The target, a bacterial DUF5615 domain-containing protein, posed a problem of mixed chemistry. Its binding site placed aliphatic and aromatic side chains beside amides and acidic groups, so a partner had to cover greasy surface without stranding polar atoms or crowding like charges together.

Target sequence: MLLDEDSQAKHLVSLLKMAGHDVWTINEAGIGGALDDVVLDYAAQQGRVLLTRNCDDFLDLHQATPTHAGILAVYQDAEPAKNMSYQAIEIAIGNLETSGVPITNQFIVLNQWNY

Starting binder, a nanobody of 120 residues: EVQLAESGGGLVEPGGSLRLSCAASGRIRFMLSAGWGRQAPGKQRELVATIALFEFIKYVDSVKGRFTISRDNAKNTVYLQMNSLKPEDTAVYYCNARYLNRNGLIEDSWGQGTQVTVSS

The two are predicted to dock like this:
């Protein structure tokens, strides 16, 4: 799993690693500040699912070139109190993995999996 | 501003069937899930069936095997086939949609509700 620059909060990285995910951040990969197309290409080459809060930019990239290991997008809620916490993100990833839904080549709105 | 219009409620004998429909209209960038909740008098509303992307379907245990949720993406419509109805299924049934609005934000919308009454 690769976390983009907007998703690499230390607390979130810790939660995902404690849940058993193999987590890289853009800064750990040495491409901090890279354009979104470079970030997605790097994730695809490494076979890593990309976690992002930069949802619309990566949706556009997905629509242009849908071949990658998968994109998990976290959108904000119209009610800010319902915004996903870091723990909710970890829970949603687990629910997605348990569901058996394919992740490769998909743009997945992770908010749907917070149940 | 998604609008949800339910139909198909009514009075039915125990063991009977009803089919609920919910049509969605308005500005939707992306439909995440649709579903049905119900609220019996004096109780909180509960989600009973949901259908999400990739045909990911969930039911509460009390309706499994009796209710079937489906959708028609071309009509932006979701259906709830309710079979083997019991008096305890009596409630107002509300359509629910969870979607990405035009401002890029997640919203939950609920319809006005349709009464289902199961009585001999």
């Amino acid at each position: 799993m690769l976390l983009d620059e907007d998703s690499q909060a230390k607390h979130l990285v810790s939660l995902l690693k404690m849940a058993g995910h193999d987590v890289w951040t853009i800064n750990e990969a040495g491409i901090g500040g890279a354009l979104d197309d470079v970030v997605l290409d790097y994730a695809a080459q490494q076979g890593r699912v990309l976690l992002t809060r930069n949802c619309d930019d990566f949706l556009d990239l997905h629509q242009a070139t849908p071949t990658h290991a998968g994109i998990l997008a976290v959108y904000q809620d119209a009610e800010p109190a319902k915004n996903m916490s870091y723990q909710a993100i970890e829970i949603a990833i687990g629910n997605l993995e348990t569901s058996g839904v394919p992740i490769t080549n998909q743009f997945i709105v992770l908010n749907q999996w917070n149940y | 501003e998604v609008q949800l219009a339910e139909s198909g409620g009514g009075l039915v004998e125990p063991g009977g069937s009803l089919r609920l429909s919910c049509a969605a209209s308005g500005r939707i960038r992306f439909m995440l899930s649709a579903g049905w909740g119900r609220q019996a008098p004096g109780k909180q509303r509960e989600l009973v069936a949901t259908i999400a992307l990739f045909e990911f379907i969930k039911y509460v245990d009390s309706v499994k095997g009796r209710f079937t949720i489906s959708r028609d993406n071309a009509k932006n419509t979701v259906y709830l086939q309710m079979n083997s109805l019991k008096p305890e299924d009596t409630a107002v049934y509300y359509c629910n949609a969870r979607y990405l609005n035009r401002n890029g934000l997640i919203e939950d919308s609920w319809g006005q509700g349709t009464q289902v009454t199961v009585s001999s």

Nothing here was measured: both the structures and the outcomes were computed. Numbering ran sequentially along each chain, without any antibody scheme. A script chose the mutations, all in the nanobody, and each mutant was built from and compared with the incumbent, the best design so far.

## Mutant 1

F56H, R98K and L105M together came out far behind in the prediction. In CDR2, Phe56 had rested against the target's Ser99, Trp113 and Tyr115. In CDR3, Arg98 had hydrogen-bonded to the backbone of target Asn111, and Leu105 had covered the target's Gln76–Ala78 loop. The mutant had no reliable modelled pose, so its contacts were unknown.

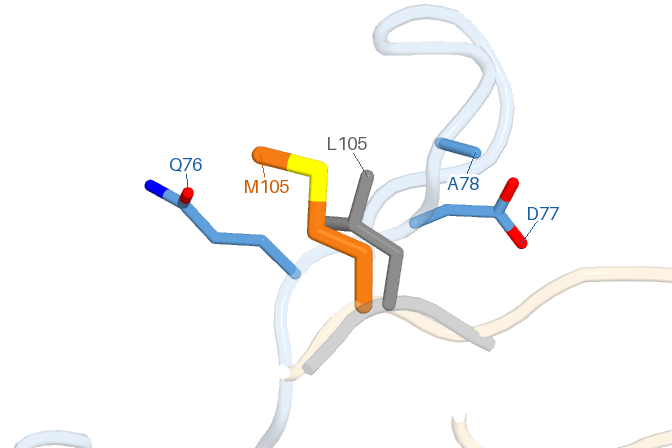
L105M near target Gln76, Asp77 and Ala78, with the old side chain gray, the new one orange and target residues blue. Throughout, dashed lines are the polar contacts of just the one model drawn; only those that persist from model to model count as bonds in the text.

## Mutant 2

The combination of F56V, R98Y and G104D was predicted to be harmful. It shrank Phe56, removed the charge of Arg98 and put an acid where Gly104 had grazed the target's Tyr75 and Gln76. An acidic site might disfavor another carboxylate, but no dependable pose emerged to support that idea.

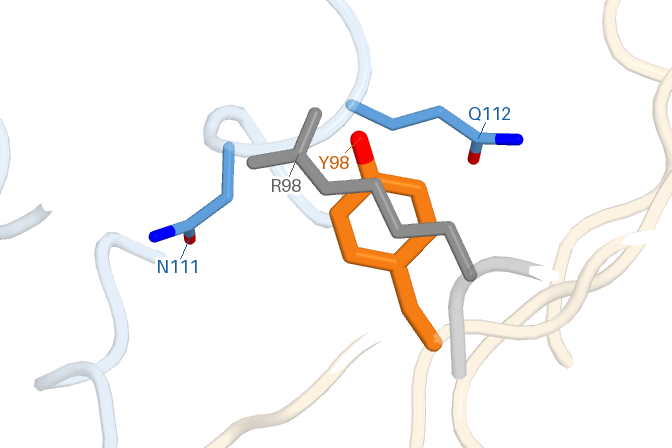
R98Y beside target Asn111 and Gln112.

## Mutant 3

S33T, G104L and L105V were expected to reduce affinity sharply. The binder's Ser33 had no lasting contact, whereas Gly104 and Leu105 both bordered target Gln76. Replacing glycine and adding a β-branched neighbor could have restricted the shape of CDR3, although the complex was too uncertain to tell.

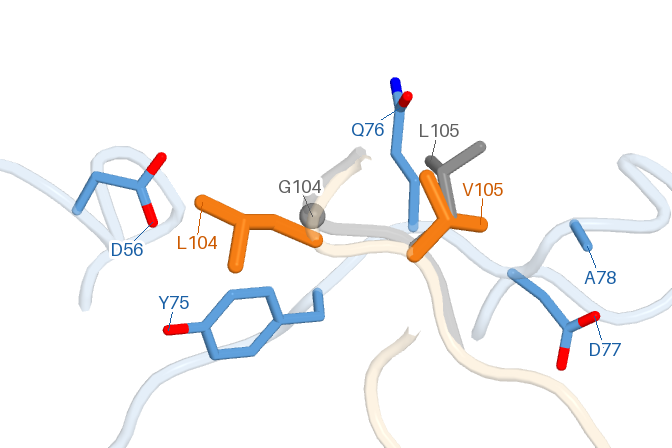
L105V and G104L with target Asp56 and the Tyr75–Ala78 loop.

## Mutant 4

With L32Q and L105N, the design fell far behind in the prediction. Leu32 in CDR1 had touched the target's Val109, and Leu105 its Gln76–Ala78 loop. Swapping both for amides plausibly sacrificed hydrophobic burial, though the model could not place this binder convincingly. The starting design remained the incumbent.

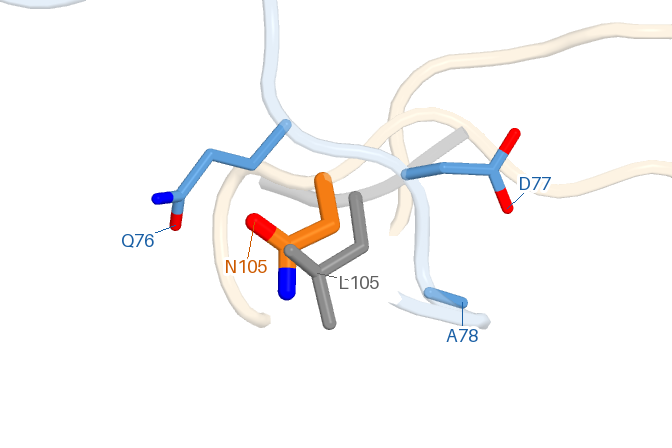
L105N next to target Gln76, Asp77 and Ala78.

## Mutant 5

F56I and L100V came out ahead in the prediction and were carried forward. Of the three target partners of Phe56, Ile56 kept only Tyr115, while Val100 still met target Tyr75. The binder's Phe30 gained the target's Leu59, Tyr75 and Phe107, although Arg98 lost its hydrogen bond and Ala52 and Leu105 each lost a contact. The smaller side chains may have let CDR1 settle onto hydrophobic surface.

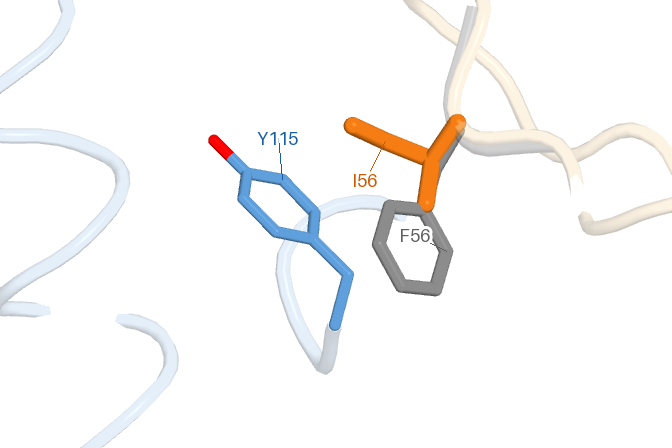
F56I at target Tyr115, with the old binder laid onto the new pose.

## Mutant 6

Adding F30L, A52F and E107A was predicted to be helpful, giving a new incumbent. Leu30 retained only target Phe107 from the four partners of Phe30. Binder positions 52 and 107, by then without steady contacts, just brushed the target's Gln112 and Ala78, respectively. These contacts did not explain the gain.

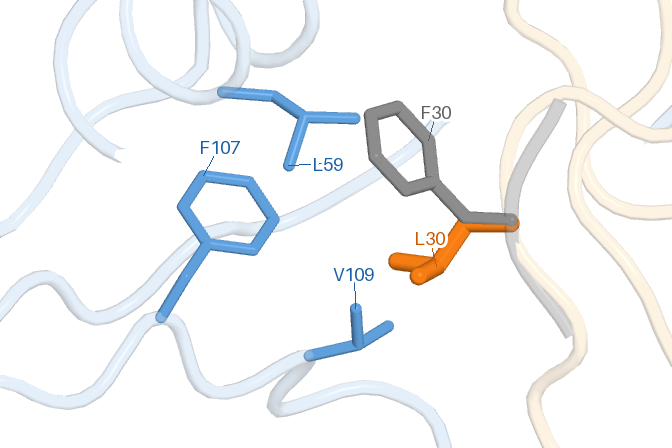
F30L among target Leu59, Phe107 and Val109, with the old binder laid onto the new pose.

## Mutant 7

F52L with V100M was predicted to be very harmful. Phe52 had only skimmed target Gln112, while Val100 had sat against target Tyr75. The longer methionine may have fitted poorly there, but no trustworthy pose was available to check.

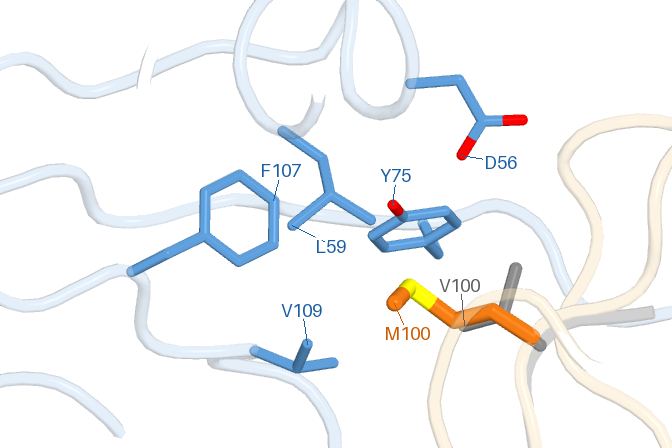
V100M with target Asp56, Leu59, Tyr75, Phe107 and Val109.

## Mutant 8

A steep drop in affinity was expected from L32D, V100F, L105Y and I106N. Ile106 had lain against the target's Tyr75, Asp77 and Asn111, with backbone hydrogen bonds to its Gln76 and Ala78. Leu32 had covered target Val109 and Gln112. Both became polar while two other contact residues became aromatic, and the binder's placement was left unresolved.

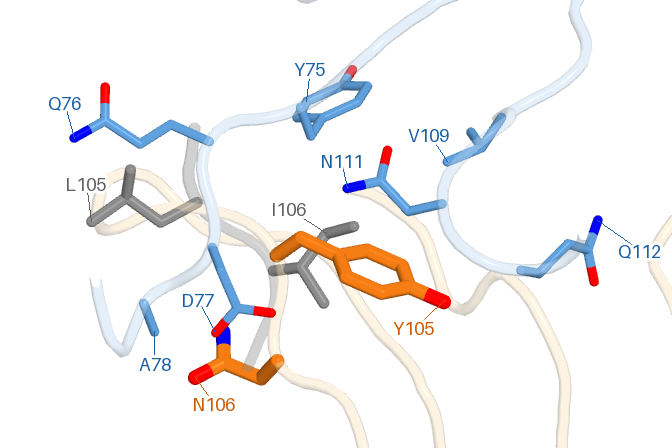
I106N and L105Y with the target's Tyr75–Ala78 loop, Val109, Asn111 and Gln112.

## Mutant 9

F52A, V100I, L105R and I106D left the design far behind in the prediction. Ala52 and Ile100 kept their predecessors' contacts, and Arg105 added a hydrogen bond to target Gln76. Asp106 preserved the backbone bonds but traded isoleucine's packing for a negative charge beside target Asp77, a likely source of repulsion. The binder's Arg98 also lost the salt bridge it had made with that aspartate in the incumbent.

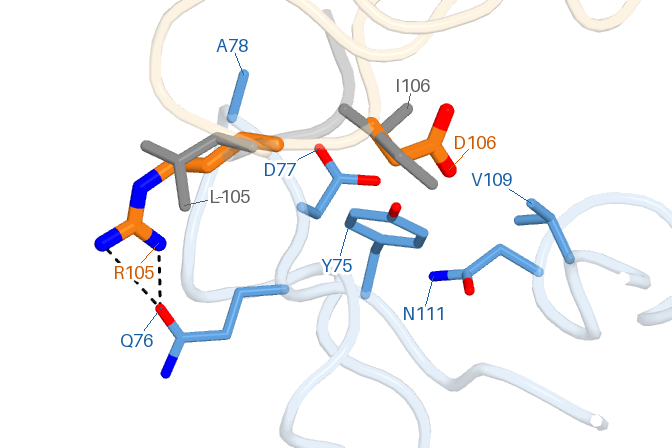
I106D and L105R with the target's Tyr75–Ala78 loop, Val109 and Asn111.

## Mutant 10

Together, R29N, V100W, G104F and A107M were predicted to be severely harmful. Arg29 had formed salt bridges with the target's Asp56 and Asp60, which neutral asparagine could not do. The other mutations added bulk to CDR3 near target Tyr75 and Ala78. Without a credible pose, lost charge and crowding both remained possible causes.

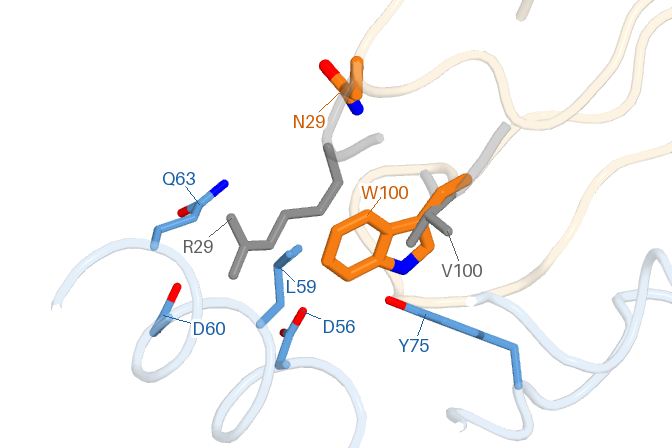
V100W and R29N with target Asp56, Leu59, Asp60, Gln63 and Tyr75.

## Mutant 11

S33N, F54I, G104K and L105Y were expected to reduce affinity greatly. Asn33 lost the hydrogen bond that Ser33 had by then formed with target Gln112. Phe54 had spanned the target's Val101, Gln106 and Ile108, whereas Ile54 met its Val101 and Trp113. Lys104 and Tyr105 added packing on target Asp56 and Asp77, respectively, which evidently did not compensate.

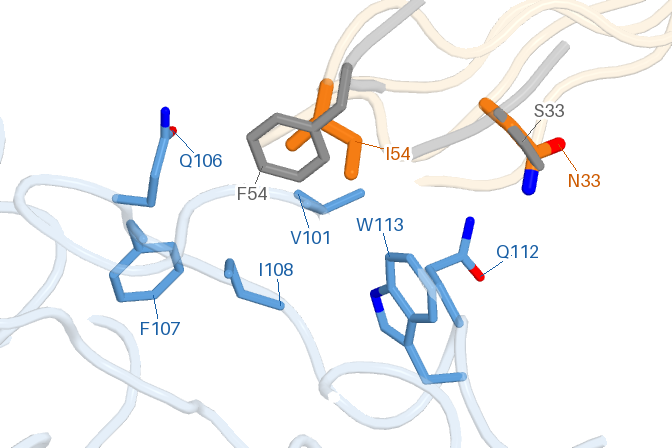
F54I and S33N with target Val101, Gln106, Phe107, Ile108, Gln112 and Trp113.

## Mutant 12

The prediction put R29L, L30Y, L32N and I106N far behind the incumbent. Leu29 lost both salt bridges, Tyr30 moved from target Phe107 to Val109, and Asn32 kept leucine's partners. Asn106 gained hydrogen bonds to the target's Asp77 and Gln112 but left its Tyr75. The new polar bonds apparently could not repay the lost charge pairing and hydrophobic contact.

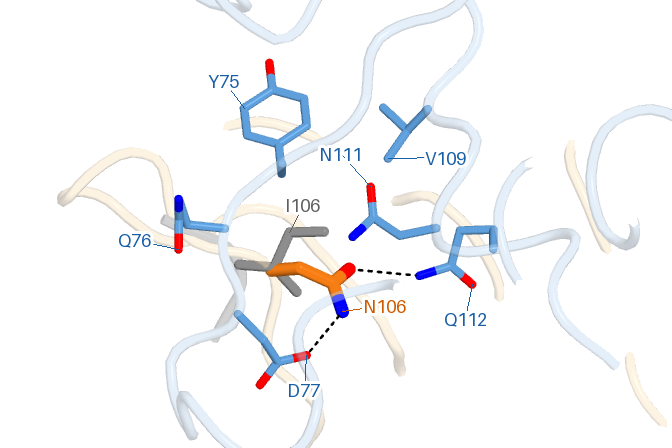
I106N with target Tyr75, Gln76, Asp77, Val109, Asn111 and Gln112.

## Mutant 13

R29L, L30M and I106W came out behind in the prediction. Again Leu29 made no stable contact, and the binder's residue 30 shifted from target Phe107 to Val109. Trp106 kept the backbone bonds and reached the target's Val109 and Gln112, but lost its Tyr75. The penalty was smaller than for the previous mutant, perhaps because binder positions 32 and 106 stayed hydrophobic.

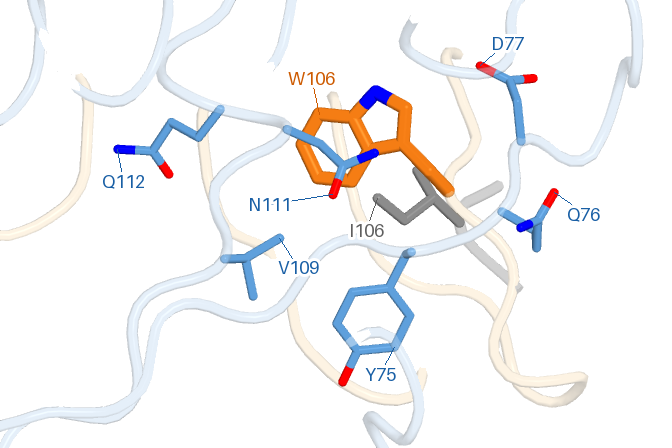
I106W with target Tyr75, Gln76, Asp77, Val109, Asn111 and Gln112.

## Mutant 14

I28P, L53E, R98E and D108E were expected to enhance affinity, and this mutant became the incumbent. Pro28 stayed clear of the target, and Glu53 only grazed target Val109. Glu98 gave up the salt bridge to target Asp77 but still hydrogen-bonded to target Gln112. Glu108 kept a salt bridge with target Lys82 while escaping the proximity of Asp108 to Asp77. Relieved repulsion may have helped, as may a new contact between the binder's Phe54 and target Trp113.

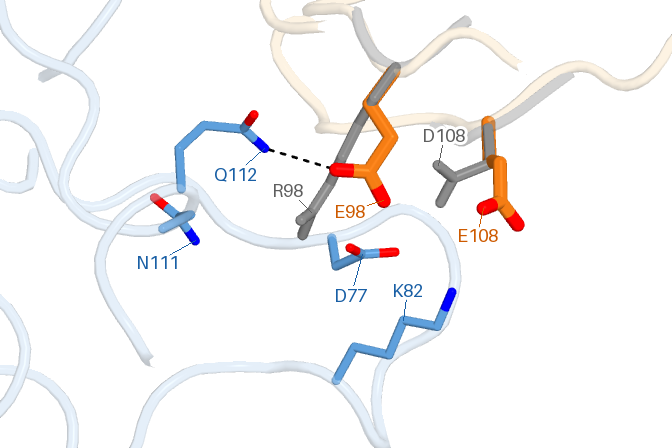
R98E and D108E with target Asp77, Lys82, Asn111 and Gln112.

## Mutant 15

L32I plus G104I was predicted to be harmful. Ile104 pressed on the target's Asp56 and Tyr75, which glycine had hardly reached. Ile32 held target Val109 but not Gln112, and the binder's Glu98 and Phe54 lost Gln112 and Trp113, respectively. Gains on one side of the site seemed to come at the other's expense.

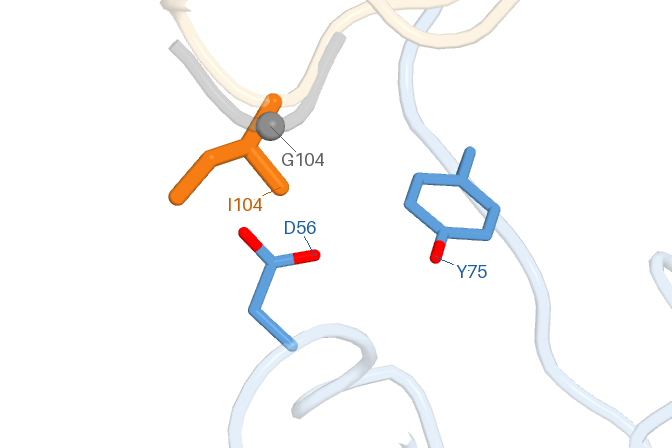
G104I against target Asp56 and Tyr75.

## Mutant 16

With F52L, V100I, L105T and E108W, affinity was expected to fall substantially. Ile100 and Thr105 still met the target's Tyr75–Ala78 loop, but Leu52 made no steady contact, and the binder's Leu30 left target Phe107. Trp108 forfeited the salt bridge to target Lys82 and found no replacement, a plausible part of the cost.

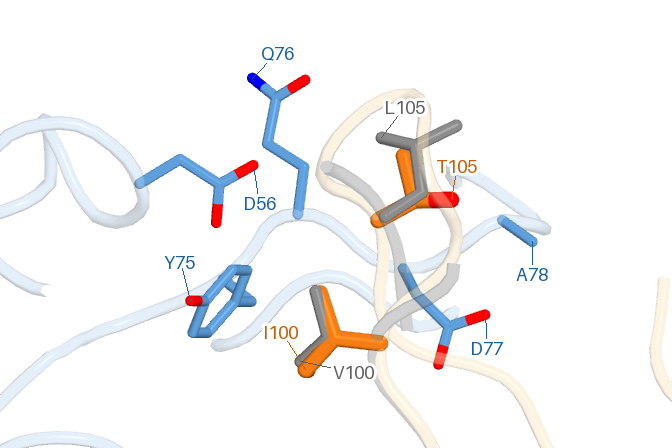
L105T and V100I with target Asp56 and the Tyr75–Ala78 loop.

## Mutant 17

L32V and V100G came out behind in the prediction. Gly100 had no side chain to offer target Tyr75, and Val32 retained target Val109 but lost Gln112. The binder's Leu30 moved from target Phe107 toward Tyr75 and Val109, perhaps filling vacated space, while its Glu98 lost the hydrogen bond to target Gln112.

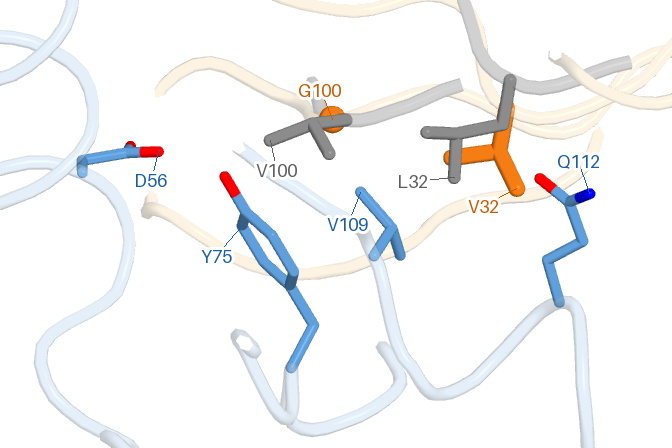
L32V and V100G with target Asp56, Tyr75, Val109 and Gln112.

## Mutant 18

The pair L32T and F54L was predicted to be strongly harmful. Thr32 kept only target Val109, and the Glu98 hydrogen bond disappeared again. Leu54 held the target's Val101 and Ile108 but lost its Gln106 and Trp113, suggesting that leucine could not cover as much as the broad phenyl ring.

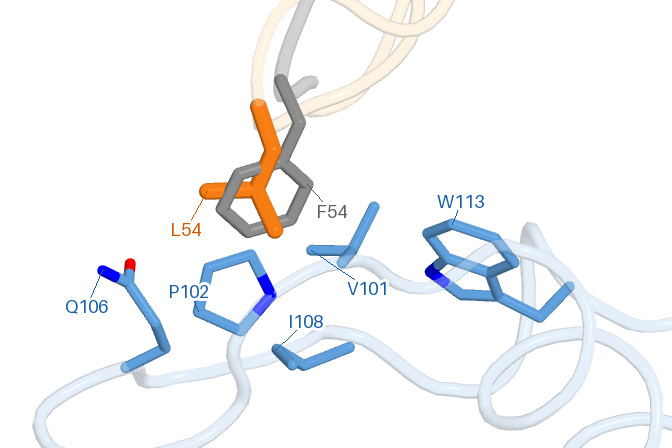
F54L with target Val101, Pro102, Gln106, Ile108 and Trp113.

## The resulting design

Mutant 14 was the best overall, far ahead of the start in the prediction and with a confidently modelled interface. It carried I28P, F30L, A52F, L53E, F56I, R98E, L100V, E107A and D108E.

Final sequence: EVQLAESGGGLVEPGGSLRLSCAASGRPRLMLSAGWGRQAPGKQRELVATIFEFEIIKYVDSVKGRFTISRDNAKNTVYLQMNSLKPEDTAVYYCNAEYVNRNGLIAESWGQGTQVTVSS

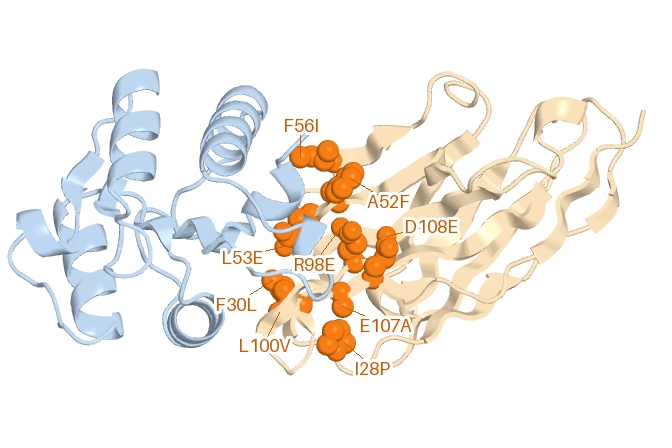
The whole final complex, with the target pale blue, the binder pale orange and side chains differing from the start as orange spheres.

## What the predictions favored

No mutation was tested alone, so these preferences were inferences. The predictions favored hydrophobic binder residues at the center: Leu30 on target Phe107, Leu32 across target Val109 and Gln112, and aromatic Phe54 with Ile56 around target Trp113. In CDR3, they favored compact Val100 on target Tyr75, followed by Gly104, Leu105 and Ile106 along the target's Gln76–Ala78 loop, with Ile106 supplying backbone hydrogen bonds.

Around that core, they favored a positive Arg29 facing the target's Asp56 and Asp60, a negative Glu108 facing its Lys82, and Glu98 hydrogen-bonding to its Gln112. They disfavored designs that removed the Arg29 or Glu108 salt bridges, put an acid at binder position 106 beside target Asp77, enlarged or removed the Val100 side chain, or replaced Leu32, Phe54, Gly104, Leu105 or Ile106, even with residues that looked chemically similar.